# Shaping a nanobody against a DUF861 domain

The target is a DUF861 domain-containing protein from Rhodanobacteraceae: MPNTLNFANNSVEPETDHPRPDRLLKGNPKRTTWLHYQNPTGEVFAGVWSCEVGAWRIEMGEREDEHFFVTEGACVLTGDDGTAVSCKAGESLVIPAGFKGVFEVTEPLTKHFMIVDRAG

The starting nanobody is: QVQLQESGGGLVQAGGSLRLSCTYSGQIYPLMIIGWFRQAPGKERETVATIIVSRGTTQYADAVKGRFTISRDNAKDTVYLEMNSLKPEDTAVYYCASWSIGGFGGLERNWGQGTQVTVSS

This is the structural model for those sequences.
Amino acid sequence: MPNTLNFANNSVEPETDHPRPDRLLKGNPKRTTWLHYQNPTGEVFAGVWSCEVGAWRIEMGEREDEHFFVTEGACVLTGDDGTAVSCKAGESLVIPAGFKGVFEVTEPLTKHFMIVDRAG
Amino acid sequence: QVQLQESGGGLVQAGGSLRLSCTYSGQIYPLMIIGWFRQAPGKERETVATIIVSRGTTQYADAVKGRFTISRDNAKDTVYLEMNSLKPEDTAVYYCASWSIGGFGGLERNWGQGTQVTVSS
């Protein structure tokens, strides 16, 4: 029986990075990831993420969806079709499989996320 | 993109040991995980062990804890899986994979071609 996991009771060391230079559009925001959960097949990832103000291009895999809930800050997702959707503290967003566009952090952001990348 | 090549698989008696190697090259993402996965015939692929390349932080599946060790040699751009006290249940094709973590859009997952490990009784 796999156990349930409360992030508050799970100590993980964070890792930091920056957007790839070839995708970067504004700033050079530091991103910090606490990866709390990875399922046994390597398809499901969950944790907490924070990011400084900035913007970069994202491209979701054809089988890769992300849900996140923002606890602090704000962001805007703008698709290649020009449609912009904002998300701020207290709100959730889904980035669906195949999405291509820009992820912009407009206020220093913290989000709780789950990413599903289906292998089959 | 990251390229991955496994080596070190083979046939071994139960109780024996093997070391698998995963050599990676190409564009190295700053927050990169390398993991070993395995798939036995008719079963789902499962995570065996993972390592965060920059920090050396590791995780292991319960079935291999205490028997397998994942490690890195950043000078050789290589991740190892030391497999000890092998059991017939460990028989599978072993894959290495790389990805990045974070809620930013795209895990950028890459897979090696796999290497067969067969543990005979």
């Amino acid at each position: 029986m796999p156990n349930t996991l409360n992030f508050a009771n799970n100590s993980v060391e964070p890792e930091t990075d920056h957007p790839r230079p070839d995708r970067l559009l504004k700033g050079n925001p530091k991103r910090t990831t606490w990866l709390h959960y990875q399922n046994p097949t390597g398809e499901v990832f969950a944790g907490v993420w924070s990011c400084e103000v900035g913007a970069w291009r994202i491209e979701m895999g054809e089988r890769e969806d992300e849900h996140f809930f923002v606890t602090e800050g704000a962001c805007v997702l703008t698709g290649d079709d020009g449609t912009a959707v904002s998300c701020k503290a207290g709100e959730s967003l889904v980035i669906p499989a195949g999405f291509k566009g820009v992820f912009e952090v407009t206020e220093p952001l913290t989000k709780h996320f789950m990413i599903v990348d289906r292998a089959g | 993109q990251v390229q991955l090549q496994e080596s070190g698989g083979g046939l071994v008696q139960a109780g024996g040991s093997l070391r698998l190697s995963c050599t990676y090259s190409g564009q190295i993402y700053p927050l990169m995980i390398i993991g070993w996965f395995r798939q036995a015939p008719g079963k789902e692929r499962e995570t065996v062990a993972t390592i965060i390349v920059s920090r050396g932080t590791t995780q292991y599946a319960d079935a291999v804890k205490g028997r397998f060790t994942i490690s890195r040699d950043n000078a050789k751009d290589t991740v190892y899986l030391e497999m000890n006290s092998l059991k017939p249940e460990d028989t599978a094709v072993y894959y290495c994979a790389s990805w990045s973590i974070g809620g930013f859009g795209g895990l950028e997952r890459n897979w090696g071609q796999g290497t067969q490990v067969t543990v005979s009784s």

Residues are numbered sequentially along each chain, without an antibody numbering scheme. Structures and binding outcomes alike are predictions, with no experimental measurements behind them.

The site consists largely of target strands, where the hydrophobic Leu35, Phe45, Trp49 and Ile115 are accompanied by acidic residues (Glu15, Asp17, Glu64, Glu66, Asp117) and basic ones (Arg20, Arg23, Arg31, Lys111). The binder's CDR1 and CDR2 loops meet the stretch around target Glu15, while CDR3 covers the hydrophobic residues. Each design is built on and compared with the best so far, called the parent.

## 1. S54I+F104L+G105Q+E108P

The interface of S54I+F104L+G105Q+E108P is predicted to be far worse than the parent's. In the parent, binder Phe104 rests against target Trp49 and Trp56, and binder Glu108 forms salt bridges with target Arg20 and Arg23. Proline cannot make those bridges, and the other mutations alter the aromatic residue and enlarge two small ones. The variant cannot be placed reliably, so no single cause emerges.

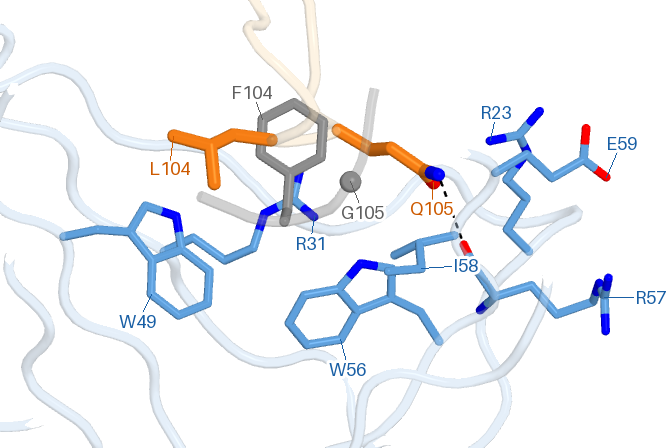
F104L and G105Q near target Arg23, Trp49 and Trp56, with old side chains gray, new ones orange and target residues blue. Dashes in these pictures mark polar contacts in a single prediction; only those that persist from model to model count as bonds in the text.

## 2. Y29R+W99Y+G103K+G106H

Y29R+W99Y+G103K+G106H is computed to be a looser binder than the parent, and its position on the target is uncertain. Binder Tyr29 lies against target Arg20, so an arginine here might be repelled. Binder Trp99, which covers target Phe45, shrinks, and two CDR3 glycines gain large side chains. Any of these could contribute.

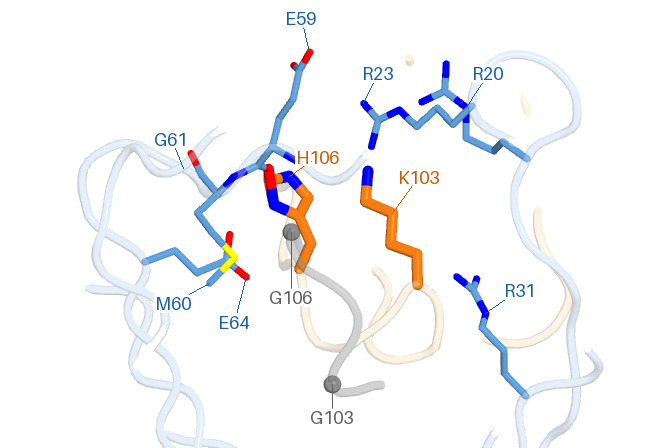
G106H and G103K with target Arg23, Arg31 and Glu64.

## 3. I52E+G105Y

With I52E+G105Y, predicted affinity decreases. Binder Ile52 touches target Glu15, and glutamate would bring like charges together. Binder Gly105 grazes several target residues, including Ile58 and Met60, and may leave no room for a ring. Both explanations are tentative, since no dependable binding mode appears.

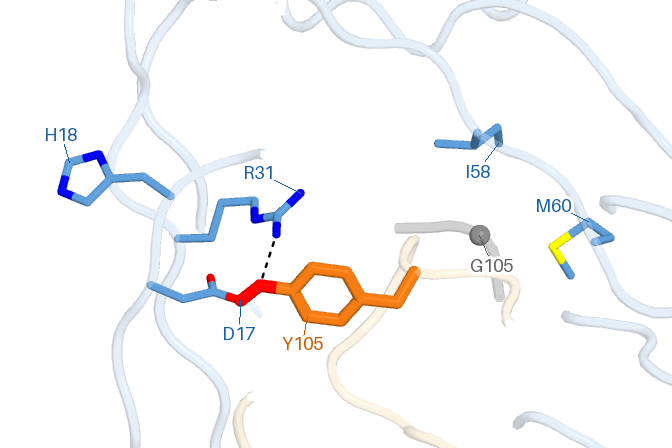
G105Y with target Asp17, Arg31, Ile58 and Met60.

## 4. R55L

The single mutation R55L greatly loosens the modelled hold on the target. Binder Arg55, in CDR2, forms a salt bridge with target Glu15 and a hydrogen bond to the target Pro14 backbone. Leucine's side chain can make neither. The variant has no reliable placement, which suggests that this acidic edge needs a polar partner.

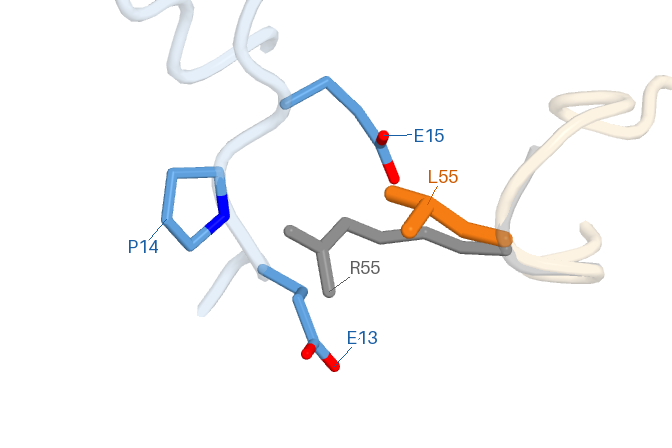
R55L laid onto the parent's pose beside target Glu13, Pro14 and Glu15.

## 5. F104S

With F104S in place, predicted binding rises. Binder residue 104, in CDR3, gives up its aromatic contacts with target Trp49 and Trp56. Serine instead hydrogen-bonds to target Glu66 and Lys111, touches target Phe103, and uses its backbone to bond to target Trp56. Binder Gly102 also gains a backbone hydrogen bond to target Trp49. A hydroxyl can both donate and accept hydrogen bonds, which plausibly suits this acid–base pair better than a nonpolar ring does. This design becomes the parent.

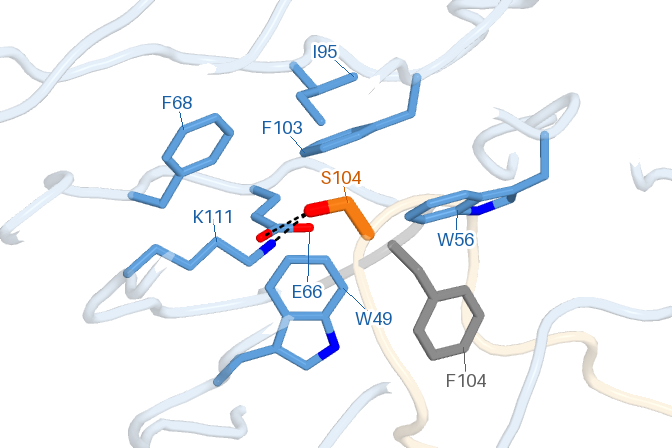
F104S among target Trp49, Trp56, Glu66, Phe103 and Lys111.

## 6. L107F

The modelled interface of L107F is worse than the parent's. Binder Leu107 sits against target Phe45, Ile115 and Asp117, with a backbone hydrogen bond to target Glu64. Phenylalanine lies by target Arg20 and Arg23 instead. Binder Glu108 loses its salt bridges to those arginines and approaches the like-charged target Glu62, while binder Ser104 loses its bond to target Glu66. The ring apparently fits leucine's place poorly and displaces the loop.

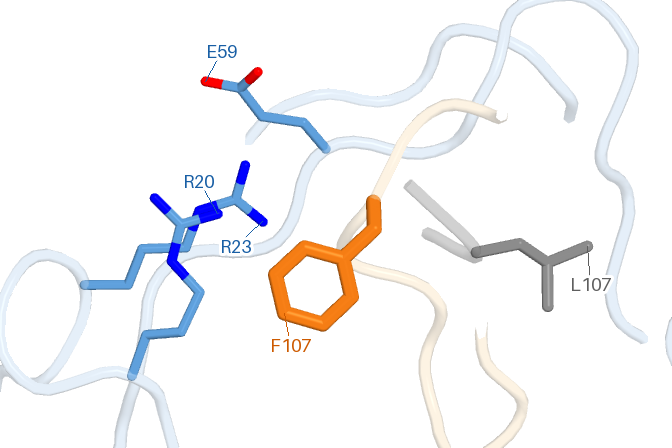
L107F near target Arg20, Arg23 and Glu59, with the old binder laid onto the new pose.

## 7. S104N

S104N is expected to bind far more loosely than the parent. Asparagine is also polar, yet no convincing complex forms to replace the one in which binder Ser104 links target Glu66 and Lys111. Polarity alone seems insufficient, and the reach and orientation of the bonding groups may matter.

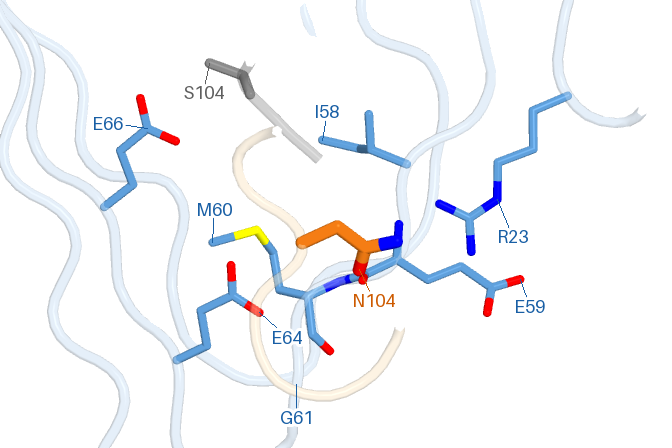
S104N laid onto the parent's pose, with target Ile58, Met60, Glu64 and Glu66.

## 8. R55Q+S104H

With R55Q+S104H, predicted affinity stays about the same. Binder Gln55 replaces the salt bridge to target Glu15 with a hydrogen bond. Binder His104 keeps the bonds to target Glu66 and Lys111 and leans on target Trp49 and Phe113. Preserving these polar partners may matter more than charge or small size, although the two mutations could offset each other. The parent is retained.

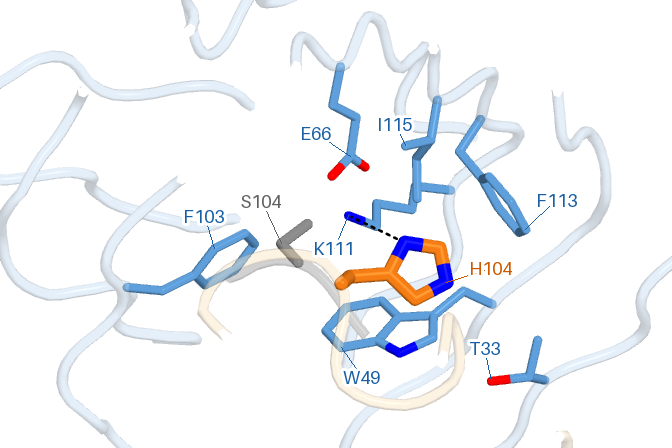
S104H among target Trp49, Glu66, Lys111 and Phe113.

## 9. I101V+G103S

The change I101V+G103S tightens the predicted hold. Binder Val101 keeps isoleucine's contacts with target Phe45 and Phe113 but leaves target Leu35. Binder residue 103, which as glycine brushes target Trp49, now lightly touches target Asp17 and Arg31. Binder Ser104 loses its bond to target Glu66. These contacts do not explain the gain. Both mutations pass into the new parent.

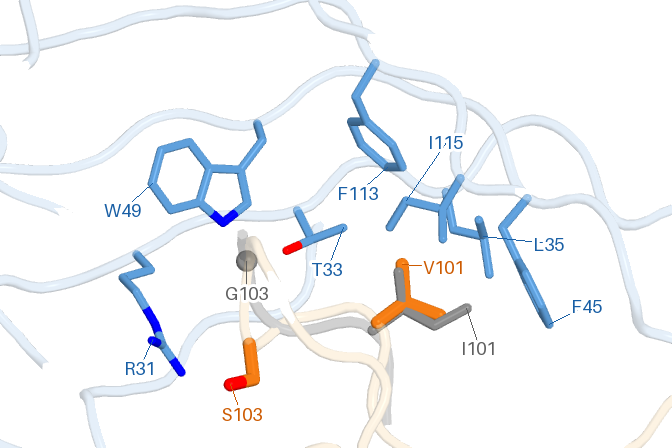
I101V and G103S with target Arg31, Leu35, Phe45, Trp49 and Phe113.

## 10. Y29E+W99R+S104Q+G106S

With Y29E+W99R+S104Q+G106S in place, modelled binding falls. Binder Arg99 stays on target Phe45 and adds salt bridges to target Glu64 and Asp117. However, binder Gln104 lacks serine's bond to target Lys111, binder Glu29 only skims target Arg20, and binder Ser106 adds little. Two CDR3 backbone hydrogen bonds disappear, as does a bridge from binder Arg55 to target Glu13. The new salt bridges seemingly fail to repay these losses.

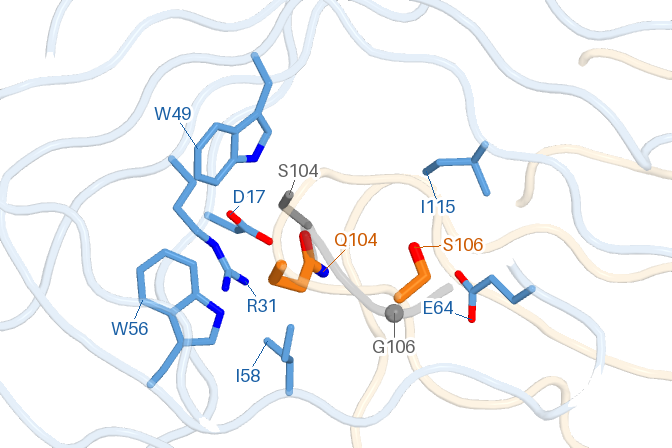
S104Q and G106S with target Arg31, Trp49, Trp56 and Glu64.

## 11. Y29E+L31H+M32F+G106D

The interface of Y29E+L31H+M32F+G106D is computed to be far better than the parent's, and the binder shifts on the target. In CDR1, binder Leu31 merely rests on target Glu15, whereas His31 hydrogen-bonds to that residue and to the target Thr33 backbone, and reaches target Leu35. In CDR3, binder Asp106 replaces a glycine's glancing contacts with salt bridges to target Arg23 and Arg31. Binder Trp99 gains a bond to target Gln38, and binder Arg55 trades its salt bridges for contact with target Val12 and a bond to the target Leu35 backbone.

His31 and Asp106 are plausible contributors, but neither is tested alone. Binder Phe32 makes no lasting contact, and binder Glu29 and Asp106 both lie near the like-charged target Asp17. All four mutations enter the new parent.

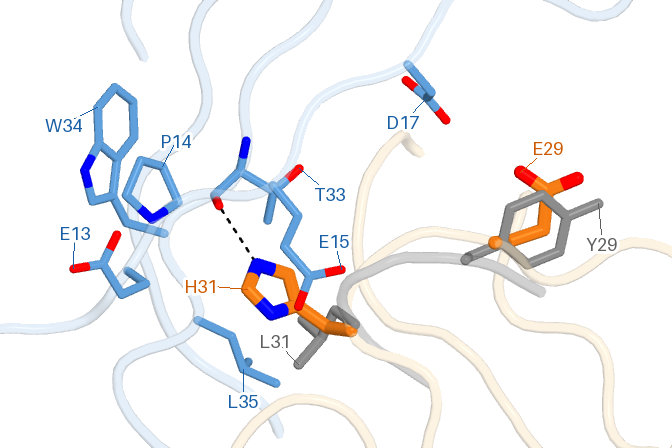
L31H and Y29E near target Glu15, Asp17, Thr33 and Leu35, with the old binder laid onto the new pose.

## 12. G102W+S103E

G102W+S103E is predicted to be a much looser binder than the parent, with no trustworthy placement. Binder Gly102 lies close to target Thr33, Trp49 and Ile115, and binder Ser103 now hydrogen-bonds to target Arg31 and Trp49. Larger side chains probably crowd this part of the loop, even though glutamate could in principle pair with arginine.

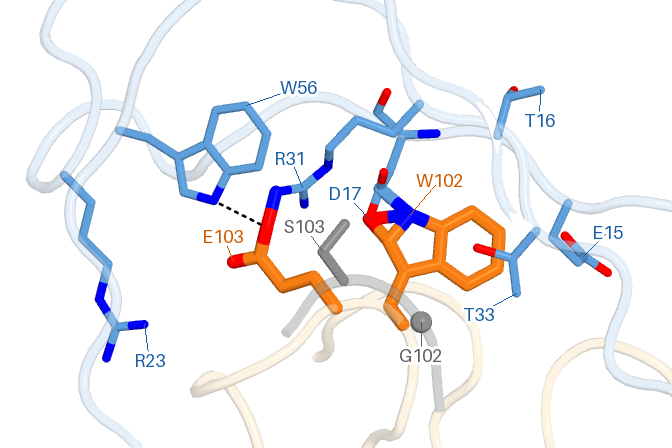
S103E and G102W with target Asp17, Arg23, Arg31 and Thr33.

## 13. P30I+R55K+G102D+R109H

With P30I+R55K+G102D+R109H, computed affinity decreases sharply. Binder Ile30 keeps proline's contacts, and binder Asp102 gains a salt bridge to target Arg31, though close to target Asp17. Binder Lys55 bonds to the backbone of target Glu13 rather than Leu35, and binder His109 lacks arginine's salt bridge to target Asp117. Hydrogen bonds from binder His31, Trp99 and Ser103 to target Glu15, Gln38 and Arg31, respectively, are lost. Ser103 finds new partners, but the disruption appears to dominate.

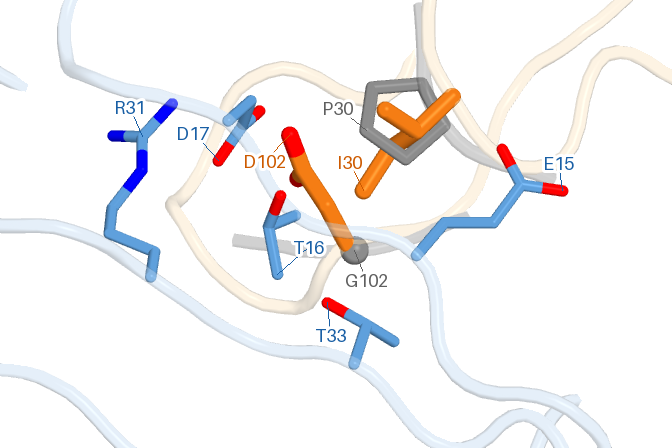
G102D and P30I with target Glu15, Asp17, Arg31 and Thr33.

## 14. Q59Y+G105S

The predicted effect of Q59Y+G105S is a far looser hold. In CDR2, binder Tyr59 touches target Gln38 without glutamine's hydrogen bond to its backbone. Binder Ser105 gains contact with target Met60 and a bond to target Glu66, and binder Gly102 adds backbone bonds. Meanwhile, binder His31 and Arg55 part from target Leu35, and binder Trp99 loses its bond to target Gln38. Gains in CDR3 may thus come at the expense of the target's Leu35–Gln38 stretch.

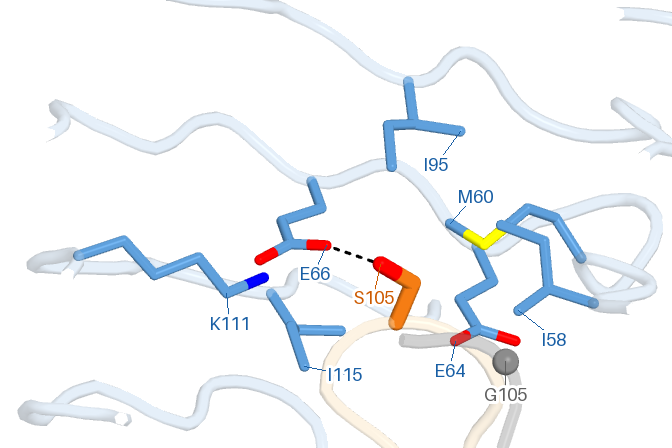
G105S among target Ile58, Met60, Glu64 and Glu66.

## 15. S54H+Q59I+S104N+R109E

With S54H+Q59I+S104N+R109E in place, expected binding falls steeply. The mutations replace binder residues that bond to target Glu15, Gln38, Glu66 and Asp117, respectively, and R109E turns an attraction into a likely repulsion. S104N is already unfavorable alone in design 7, but without a credible complex the loss cannot be apportioned.

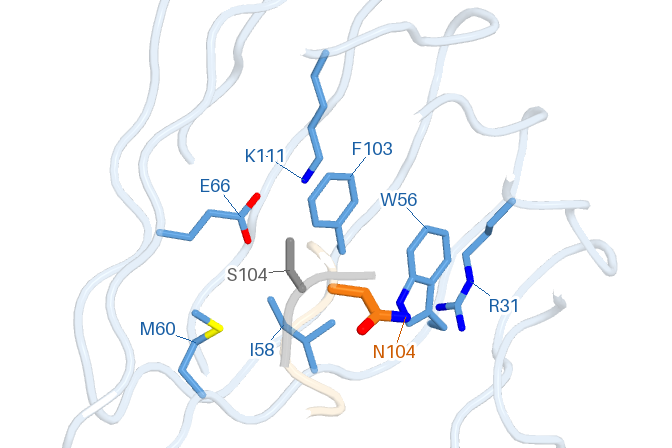
S104N with target Trp56, Glu66, Phe103 and Lys111.

## The resulting binder

Design 11 is the best overall. It carries Y29E+L31H+M32F+I101V+G103S+F104S+G106D, has a confidently modelled interface, and is predicted to bind far better than the starting nanobody.

Its sequence is: QVQLQESGGGLVQAGGSLRLSCTYSGQIEPHFIIGWFRQAPGKERETVATIIVSRGTTQYADAVKGRFTISRDNAKDTVYLEMNSLKPEDTAVYYCASWSVGSSGDLERNWGQGTQVTVSS

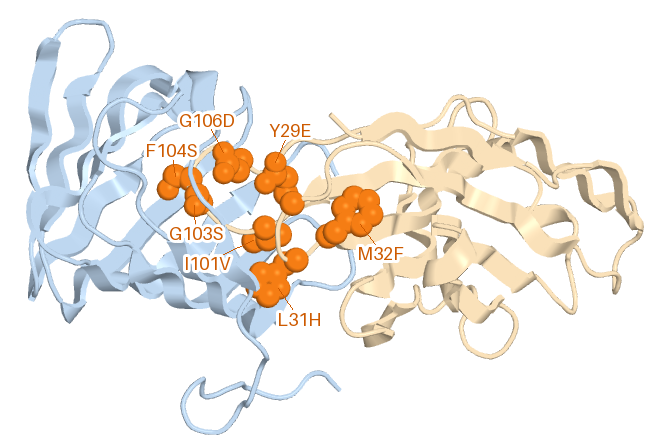
The final complex, with the target pale blue, the binder pale orange and the side chains that differ from the start as orange spheres.

## What the target wants

The predictions favor a hydrophobic center surrounded by well-placed polar groups. Binder Trp99, Val101 and Leu107 cover target Phe45, with Val101 also reaching target Leu35 and Phe113. Between them, binder residues 102 to 105 form a compact Gly-Ser-Ser-Gly stretch whose serines bond to target Arg31, Trp49 and Glu66. Serine at 104 has the clearest support as a single mutation, although histidine may be tolerated.

Around this center, the favored binder has an acid at 106 for target Arg23 and Arg31, and arginine at 109 for target Asp117. Hydrogen-bonding side chains at binder positions 31, 54, 55 and 59 engage target Glu15, Thr33, Leu35 and Gln38. Most of these preferences are inferred from combined mutations.

The predictions argue most directly against leucine at binder position 55, asparagine at 104 and phenylalanine at 107. Less directly, they discourage enlarging binder Gly102 or Gly105, and adding salt bridges at the cost of existing hydrogen bonds.